A glutamate on an acidic loop is the most distinctive residue of this site: several consecutive residues of the starting antibody Fv direct hydrogen bonds at it. The target is an HPr-rel-A system PqqD family protein from Pseudomonadota.

Target sequence: MALPRFSALPASALKRVSLGGLEAIYHVPSGITHLLAEPVPDLLDALAQLPPGESVTPAQVLALVAERFDIVGDEPGEAPEAVVAERLAELGALGLVVIARDA

Starting design: VH: DVKLVESGGGLVKPGGSLKLSCAASGFTFSDYRMSWVRQTPEKRLEWVAIIYKFGSRIYYSDSVKGRFTISRDNAKNTLYLQMSSLKSEDTAMYYCTRIYSVLGGPGYIDYWGQGTSVTVSS VL: DIQMTQSPASLSASVGETVTITCRASGNIFNVLAWYQQKQGKSPQLLVYNAYNLADGVPSRFSGSGSGTQYSLKINSLQPEDFGSYYCQHHSKKSPTFGGGTKLEIK

The two are predicted to dock like this:
Amino acid sequence: MALPRFSALPASALKRVSLGGLEAIYHVPSGITHLLAEPVPDLLDALAQLPPGESVTPAQVLALVAERFDIVGDEPGEAPEAVVAERLAELGALGLVVIARDA
Amino acid sequence: DVKLVESGGGLVKPGGSLKLSCAASGFTFSDYRMSWVRQTPEKRLEWVAIIYKFGSRIYYSDSVKGRFTISRDNAKNTLYLQMSSLKSEDTAMYYCTRIYSVLGGPGYIDYWGQGTSVTVSS
Amino acid sequence: DIQMTQSPASLSASVGETVTITCRASGNIFNVLAWYQQKQGKSPQLLVYNAYNLADGVPSRFSGSGSGTQYSLKINSLQPEDFGSYYCQHHSKKSPTFGGGTKLEIK
């Protein structure tokens, strides 16, 4: 099974505000405010910096952020790639990133 | 259909013990944090305990710490609360609750069970 | 730990009226606030999460507002099914706390 690939939404679709340990993100098309924590802001930043038309797998996103940030999940002992994959899947399900799948 | 069904409540004397169970169905149990919340006879809601998806992160309110143990069996889709050294102030309706959390953010209760009644009386 | 003070403790209103229930936190809770409705003899149900978002199936006559330490639930044009008790909660990861509740009764 091919892994899903991810890319950023247009910048106009999201409004992001730091709340000092959490980040609020307003999704303009849905009108929903999401509260999120590390590492999600860094994942969104990494996707936003990709060349236009590029999409990446969770492993590739991990490689982009891992040397600058510790990747930790909700519970001790979670593997970093699994954490990144879960957060990207959540972002995709909420419509906060674009999911591409091989046909 | 999300369904949370509590059982194991009853009348118990001060200092006694009781084990509550919550059978979960209609969702992937291992994807959710779970908690116990109790409602006193005065209708106040009090948080009791939270357990994360894999059971390795657990929090208790100060009022029950050291006396209650929350646990889960993901293979049986069941949440538990072992209560010991019960006091009259533990008298309440006990609700099994599902916590939805996403993006590493704070969770919130999106489903409540029907509750099981615990009365601590001599 | 954050303390939640909810007011009023009880409120009487008629069908068609608009009411507001408030919740004050003892410190900044950064919009980490939920509202629950409990009808007589039933379990609580989620109305609002993250201060502003309506849960699925909640009518648009409900709205959440506020920031920092002060938050409100507004119910426009009360309907018969809206009477019951309302609770706010600081839904932190580690030490969530509830407000004392507001009983909304028909006048």
């Amino acid at each position: 099974m091919a892994l899903p690939r991810f890319s950023a939404l247009p910048a106009s679709a999201l409004k992001r505000v730091s709340l000092g340990g959490l980040e609020a993100i307003y999704h303009v098309p849905s009108g929903i405010t999401h509260l999120l924590a590390e590492p999600v802001p860094d994942l969104l930043d990494a996707l936003a910096q990709l060349p236009p038309g590029e999409s990446v797998t969770p492993a590739q996103v991990l490689a982009l952020v891992a040397e600058r940030f510790d990747i930790v999940g909700d519970e001790p002992g979670e593997a970093p790639e699994a954490v990144v994959a879960e957060r990207l899947a959540e972002l995709g399900a909420l419509g906060l990133v674009v999911i591409a799948r091989d046909a | 259909d999300v369904k949370l069904v509590e059982s194991g409540g009853g009348l118990v004397k001060p200092g006694g013990s009781l084990k509550l169970s919550c059978a979960a169905s209609g969702f992937t149990f291992s994807d959710y944090r779970m908690s116990w919340v109790r409602q006193t006879p005065e209708k106040r809601l009090e948080w009791v305990a939270i357990i994360y998806k894999f059971g390795s992160r657990i929090y208790y309110s100060d009022s029950v710490k050291g006396r209650f143990t929350i646990s889960r069996d993901n293979a049986k889709n069941t949440l538990y609360l072992q209560m010991s050294s019960l006091k009259s102030e533990d008298t309440a309706m006990y609700y099994c609750t599902r916590i939805y959390s996403v993006l590493g953010g704070p969770g919130y209760i999106d489903y409540w069970g029907q509750g099981t009644s615990v009365t601590v009386s001599s | 730990d954050i303390q939640m003070t909810q007011s009023p403790a009880s409120l009487s209103a008629s069908v068609g009226e608009t009411v507001t229930i408030t919740c004050r936190a003892s410190g900044n809770i950064f919009n980490v606030l939920a509202w629950y409705q409990q009808k007589q003899g039933k379990s609580p149900q989620l109305l609002v999460y993250n201060a502003y978002n309506l849960a699925d199936g909640v009518p648009s006559r409900f709205s959440g507002s506020g920031s920092g330490t002060q938050y409100s639930l507004k119910i426009n044009s009360l309907q018969p099914e809206d009477f019951g008790s309302y609770y706010c909660q600081h839904h932190s990861k580690k030490s969530p706390t509830f407000g004392g509740g507001t009983k909304l009764e028909i006048k």

All structures and binding outcomes here are computed predictions, not laboratory measurements. Numbering runs sequentially along each chain, without an antibody numbering scheme. Binder residues are marked VH or VL, and unmarked residues belong to the target. Each design is made from, and compared with, the best so far, called the template.

Does binding tend to improve or suffer with arginine in place of both VH Phe54 and VH Val102, isoleucine in place of VH Leu103, and lysine in place of VH Gly105?

Prediction: It suffers badly, and the starting design remains the template. There, VH Phe54 lies against Glu75 and Glu78, VH Val102 meets Glu90 and Leu94, and VH Leu103 nestles among Leu36, Val40, Glu90, Leu91 and Leu94. Isoleucine may fit that pocket poorly, or lysine may crowd Leu35 to Ala37, but the variant has no reliable placement to show which.

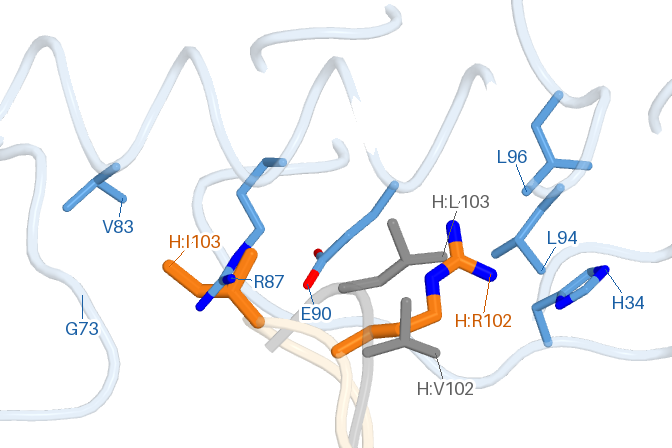
Isoleucine at VH 103 and arginine at VH 102, overlaid on the template's pose near Glu90 and Leu94, with old side chains gray, new ones orange and target residues blue. Each close-up shows one of several predicted models, with close polar atoms joined by dashes; the discussion ignores those that don't recur across predictions.

What do leucine in place of VH Pro106 and isoleucine in place of VL Val32 do to the interaction?

Prediction: They loosen it greatly. VH Pro106 rests on Leu22 and Leu35, which VL Val32 only grazes. The new arrangement is uncertain, though losing proline's rigid ring could unsettle CDR-H3.

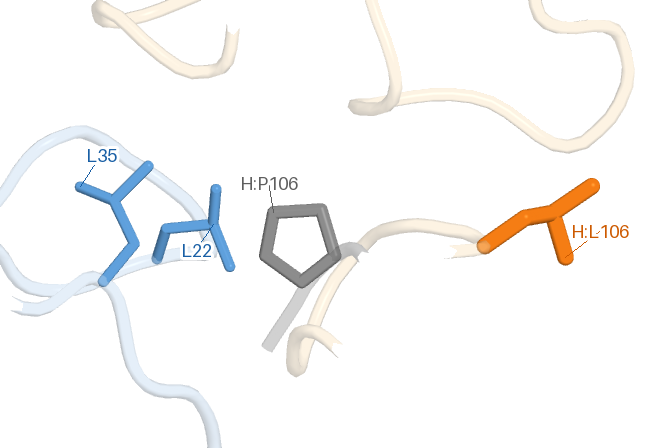
Leucine at VH 106, overlaid on the template's pose beside Leu22 and Leu35.

Is binding impaired by lysine in place of VH Arg33 and asparagine in place of VH Ser56?

Prediction: Yes, impaired. The salt bridge from VH Arg33 to Asp74 disappears, as the shorter lysine hardly reaches it. Asparagine lies against Glu75 and keeps the backbone hydrogen bond, but loses the one from serine's side chain. Either loss could matter, conservative as both substitutions look.

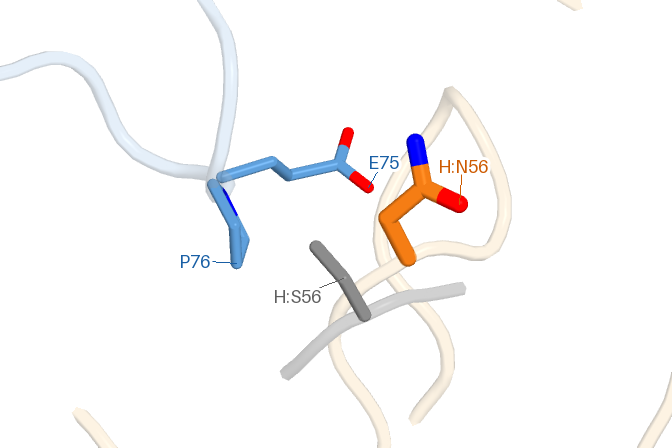
Asparagine at VH 56 with Glu75 and Pro76.

Does the design with phenylalanine in place of VH Leu103 and leucine in place of VL Asn53 hold the target more tightly?

Prediction: Seemingly not; its grip loosens sharply, leaving no dependable bound structure. An aromatic ring may be too large for the pocket around VH Leu103. Leucine's side chain also cannot reproduce the hydrogen bond from VL Asn53 to the Thr33 backbone.

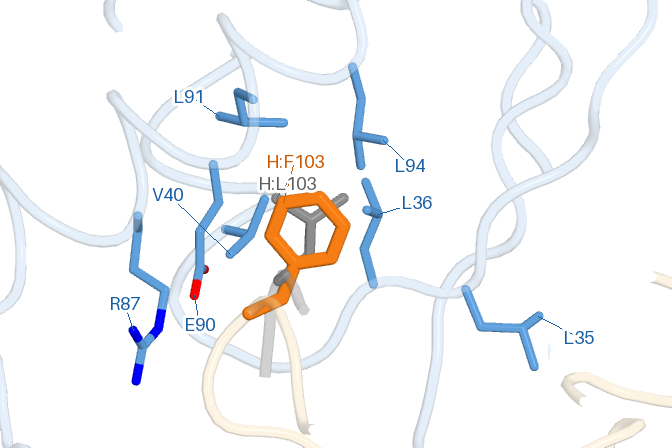
Phenylalanine at VH 103 among Leu36, Val40, Leu91 and Leu94.

Do tyrosine in place of VH Arg57 and leucine in place of VH Gly104 tend to improve or spoil binding?

Prediction: They tend to spoil it severely. VH Arg57 hydrogen-bonds to the Asp74 backbone, while VH Gly104 skims Ala37, Asp74 and Arg87. The new contacts cannot be trusted, but a lost bond and crowding at the former glycine are both plausible.

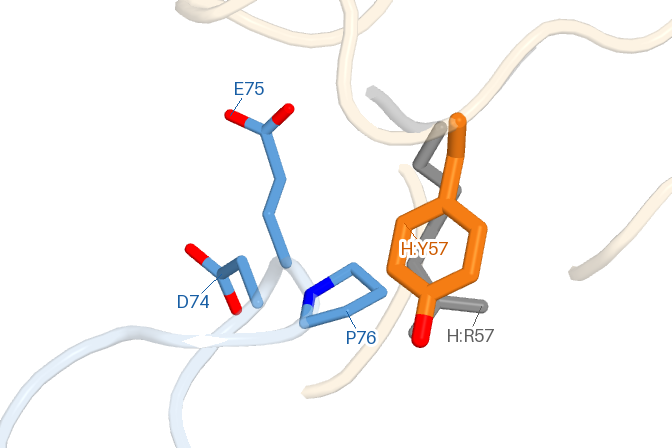
Tyrosine at VH 57, overlaid on the template's pose near Asp74, Glu75 and Pro76.

What happens to the interaction with glutamine in place of VH Arg57, leucine in place of VH Tyr100, arginine in place of VH Ser101, and lysine in place of VH Gly104?

Prediction: It loosens drastically, and no clear binding mode emerges. VH Tyr100 has no steady target contact in the template, and VH Ser101 merely brushes Glu90. The bond from VH Arg57 and the space at VH 104 are again suspects. Adding positive charge near an acidic surface is apparently not enough.

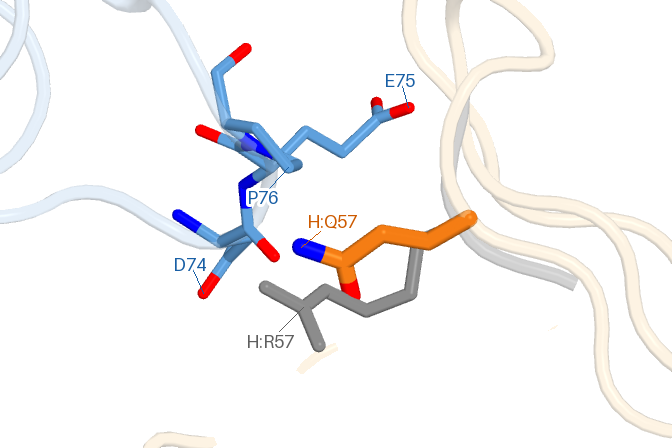
Glutamine at VH 57, overlaid on the template's pose beside Asp74 and Glu75.

Is binding impaired by glycine in place of VH Ser56, methionine in place of VH Tyr100, aspartate in place of VL Asn31, and isoleucine in place of VL Asn50?

Prediction: Yes, heavily. Glycine removes the hydroxyl that bonds to Glu75. Both VL substitutions alter the surroundings of Leu35, which VL Asn50 presses against and VL Asn31 just reaches. Without a credible complex, the blame cannot be divided.

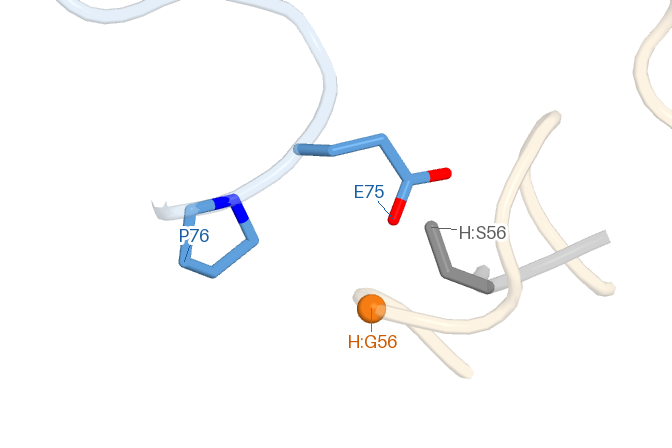
Glycine at VH 56 with Glu75 and Pro76.

Is the target held more tightly with arginine in place of both VH Phe54 and VH Val102, serine in place of VH Gly104, and isoleucine in place of VL Asn31?

Prediction: Seemingly yes, and this design becomes the template. VH Arg54 keeps phenylalanine's contacts and adds salt bridges to Glu75 and Glu78, matching the loop's negative charge. VH Ser104 settles against Ala37, and VL Ile31 brings a hydrophobic side chain to Leu19 and Leu35. VH Arg102 retains Glu90 but gives up Leu94. Elsewhere, VL Asn50 gains a hydrogen bond to the Thr33 backbone, while VH Arg57 loses its backbone bond to Glu75.

No single substitution can take the credit. Both arginines also appear in the first design tried, which shifts suspicion there toward its isoleucine or lysine.

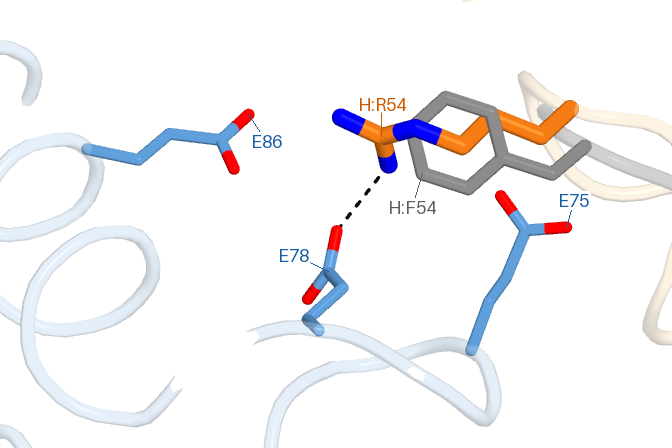
Arginine at VH 54 with Glu75, Glu78 and Glu86.

Does binding tend to improve or suffer with valine in place of VH Tyr100 and asparagine in place of VL Ile31?

Prediction: It suffers greatly. Asparagine scarcely meets Leu19 and Leu35, and valine loses tyrosine's faint contact with Leu94. Also gone are the VH Arg54 salt bridge to Glu75, the VH Arg102 contact with Glu90, and the VL Asn50 bond to Thr33. Such scattered losses suggest a wider shift, perhaps because tyrosine supports CDR-H3.

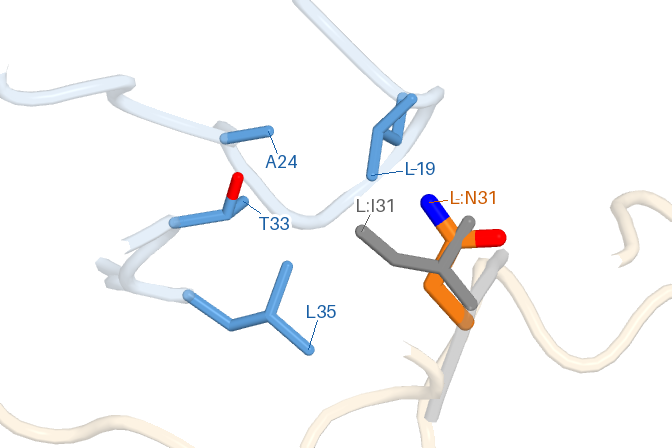
Asparagine at VL 31 with Leu19, Thr33 and Leu35.

What do valine in place of VH Ser104 and tyrosine in place of VL Asn53 do to the interaction?

Prediction: They loosen it severely, and the variant's position is unresolved. Branched valine may not fit where serine meets Ala37. Bulky tyrosine may disrupt the fit of VL Asn53 against Ile32 and Thr33, including its hydrogen bond.

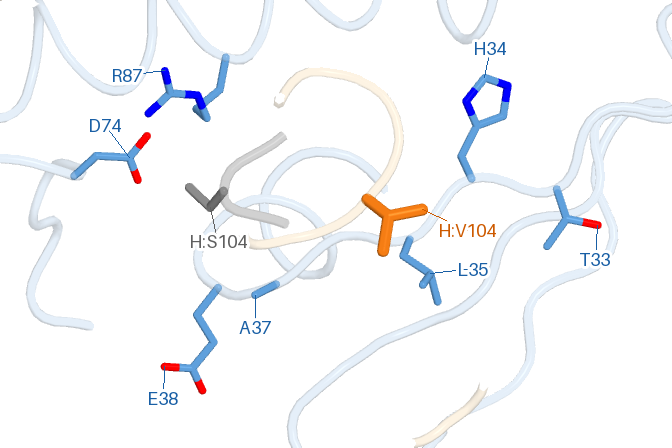
Valine at VH 104, overlaid on the template's pose near Ala37, Asp74 and Arg87.

Is binding impaired by arginine in place of VH Tyr52, aspartate in place of VH Arg54, phenylalanine in place of VH Ser101, and threonine in place of VH Ser104?

Prediction: Yes, profoundly. VH Tyr52 normally lies against Asp74 and Glu75, and aspartate at VH 54 would be expected to repel the glutamates that arginine pairs with. The other substitutions add bulk near Glu90 and Ala37. No convincing complex is available to separate these effects.

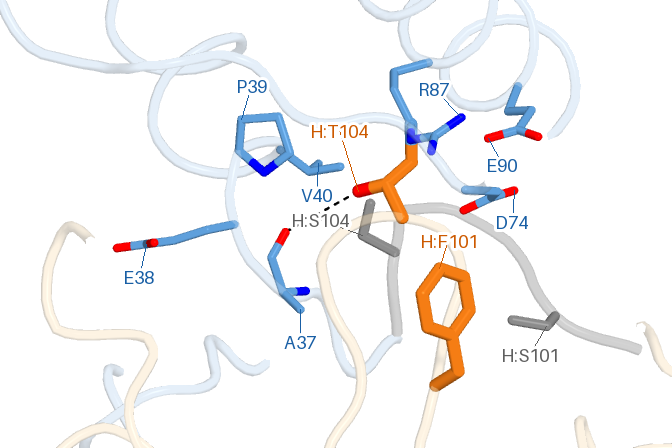
Threonine at VH 104 and phenylalanine at VH 101 with Ala37, Arg87 and Glu90.

Does the grip tighten with isoleucine in place of VH Leu103, glycine in place of VH Ser104, and asparagine in place of both VL Ile31 and VL Tyr52?

Prediction: Seemingly not; it becomes far looser, with the bound geometry in doubt. Two substitutions restore starting residues, probably giving up packing against Ala37, Leu19 and Leu35, while VL Tyr52 has only a glancing contact with Thr33 to lose. Isoleucine, which branches closer to the backbone than leucine, may again misfit the pocket.

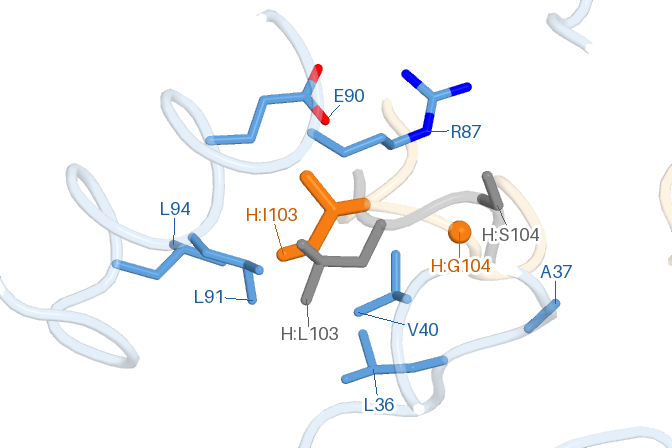
Isoleucine at VH 103 and glycine at VH 104 with Leu36, Ala37 and Leu94.

Do tyrosine in place of VH Gly55 and valine in place of VH Gly105 tend to improve or spoil binding?

Prediction: They tend to spoil it. Valine gains packing against Leu35 and Leu36, and contacts appear elsewhere with Gly21, Glu38 and Pro76. However, tyrosine loses glycine's backbone hydrogen bond to Glu75, and VH Pro106 leaves Leu22 and Leu35. The losses seem to outweigh the gains.

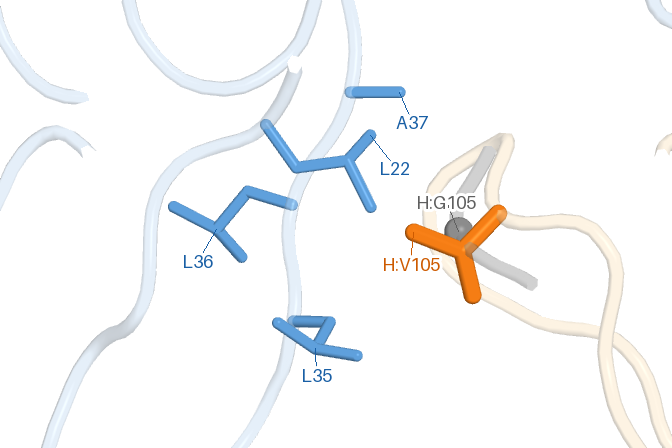
Valine at VH 105 with Leu22, Leu35 and Leu36.

What happens to the interaction with aspartate in place of both VH Gly55 and VH Ser56, leucine in place of VH Ser104, and asparagine in place of VL Tyr49?

Prediction: It loosens greatly, and the new contacts are indeterminate. Two acids replace residues that hydrogen-bond to Glu75, making repulsion likely, and leucine may crowd Ala37. VL Tyr49, a framework residue, only brushes Ile32 in the template.

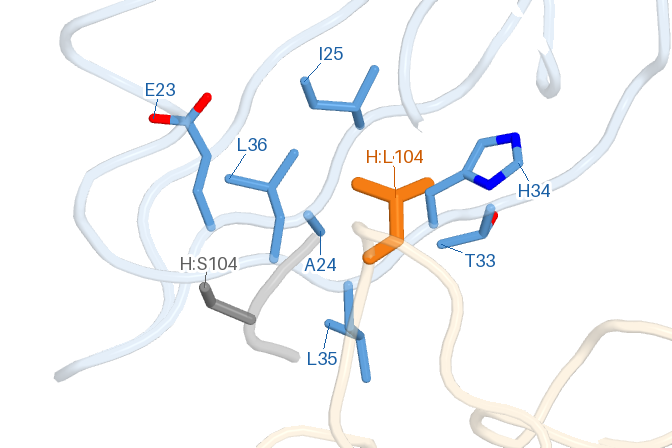
Leucine at VH 104, overlaid on the template's pose with His34, Leu35 and Leu36.

Is binding impaired by alanine in place of VH Gly105 and asparagine in place of VL Phe30?

Prediction: Not at all; it is enhanced, and both substitutions enter the template. Alanine's methyl group rests on Leu35, while VH Pro106 releases that residue but keeps Leu22, unlike in the design with valine at VH 105. VL Asn30 no longer lies against Gly20, but stays on Leu19 and adds a hydrogen bond to its backbone. Either substitution, or both, could explain the gain.

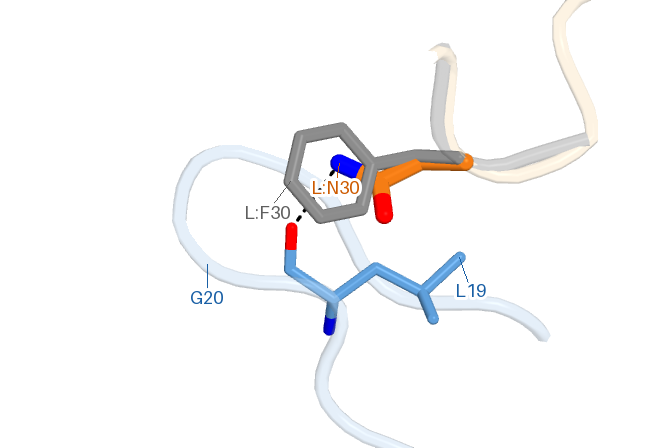
Asparagine at VL 30 with Leu19 and Gly20.

Does the design with alanine in place of VH Ser104 and glycine in place of VH Pro106 hold on more tightly?

Prediction: Seemingly not; its grip loosens, and the template stands. Alanine still meets Ala37 but lacks the hydrogen bond that serine makes to Asp74 in this template. Glycine loses Leu22 and may make the loop more flexible. A new contact between VL Val32 and Leu35 apparently fails to compensate.

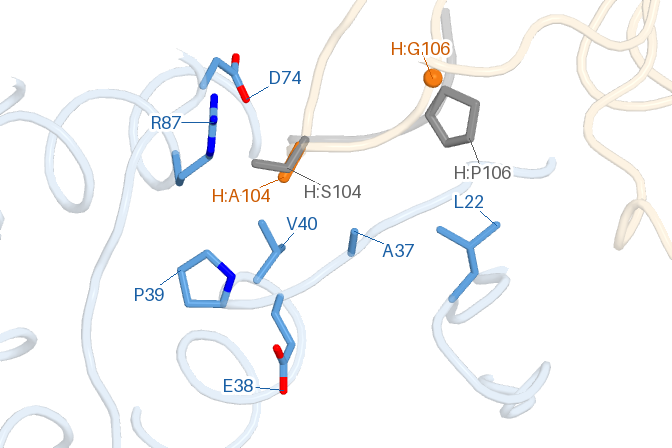
Alanine at VH 104 and glycine at VH 106 with Leu22, Ala37 and Asp74.

The best design therefore carries VH Arg54, VH Arg102, VH Ser104, VH Ala105, VL Asn30 and VL Ile31. It is predicted to bind far better than the start, with a confidently modelled interface.

Final design: VH: DVKLVESGGGLVKPGGSLKLSCAASGFTFSDYRMSWVRQTPEKRLEWVAIIYKRGSRIYYSDSVKGRFTISRDNAKNTLYLQMSSLKSEDTAMYYCTRIYSRLSAPGYIDYWGQGTSVTVSS VL: DIQMTQSPASLSASVGETVTITCRASGNINIVLAWYQQKQGKSPQLLVYNAYNLADGVPSRFSGSGSGTQYSLKINSLQPEDFGSYYCQHHSKKSPTFGGGTKLEIK

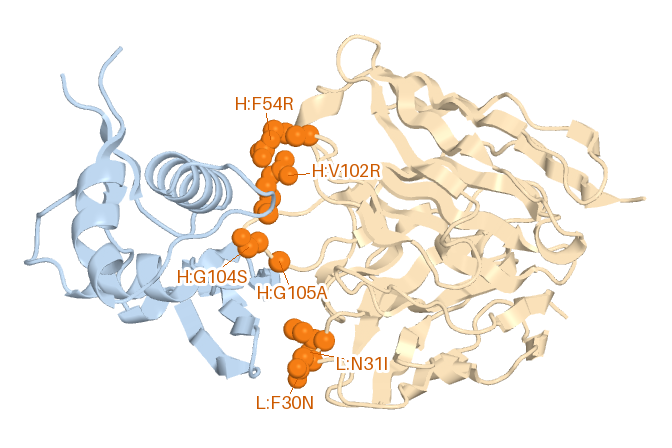
The whole final complex, with the target pale blue, the binder pale orange and side chains that differ from the start as orange spheres.

At the target's acidic loop, the predictions favor hydrogen-bond donors and well-placed positive charge. VH Arg33 pairs with Asp74, VH Arg54 with Glu78, and VH Lys53 with nearby Glu86. VH Tyr52, VH Gly55 and VH Ser56 help cradle Glu75, and VH Arg57 bonds to the Asp74 backbone.

On the hydrophobic surface, they favor leucine in the pocket at VH 103, followed by a small polar serine, a small nonpolar alanine and a proline. Along the strands, they favor isoleucine at VL 31 against Leu35, with asparagines at VL 30, VL 50 and VL 53 bonding to the target's backbone.

Because the substitutions come in groups, the cautions are inferences. The predictions argue against acids facing Glu75, anything larger than serine at VH 104, a reshaped side chain at VH 103, and replacing VH Tyr100 or VH Pro106.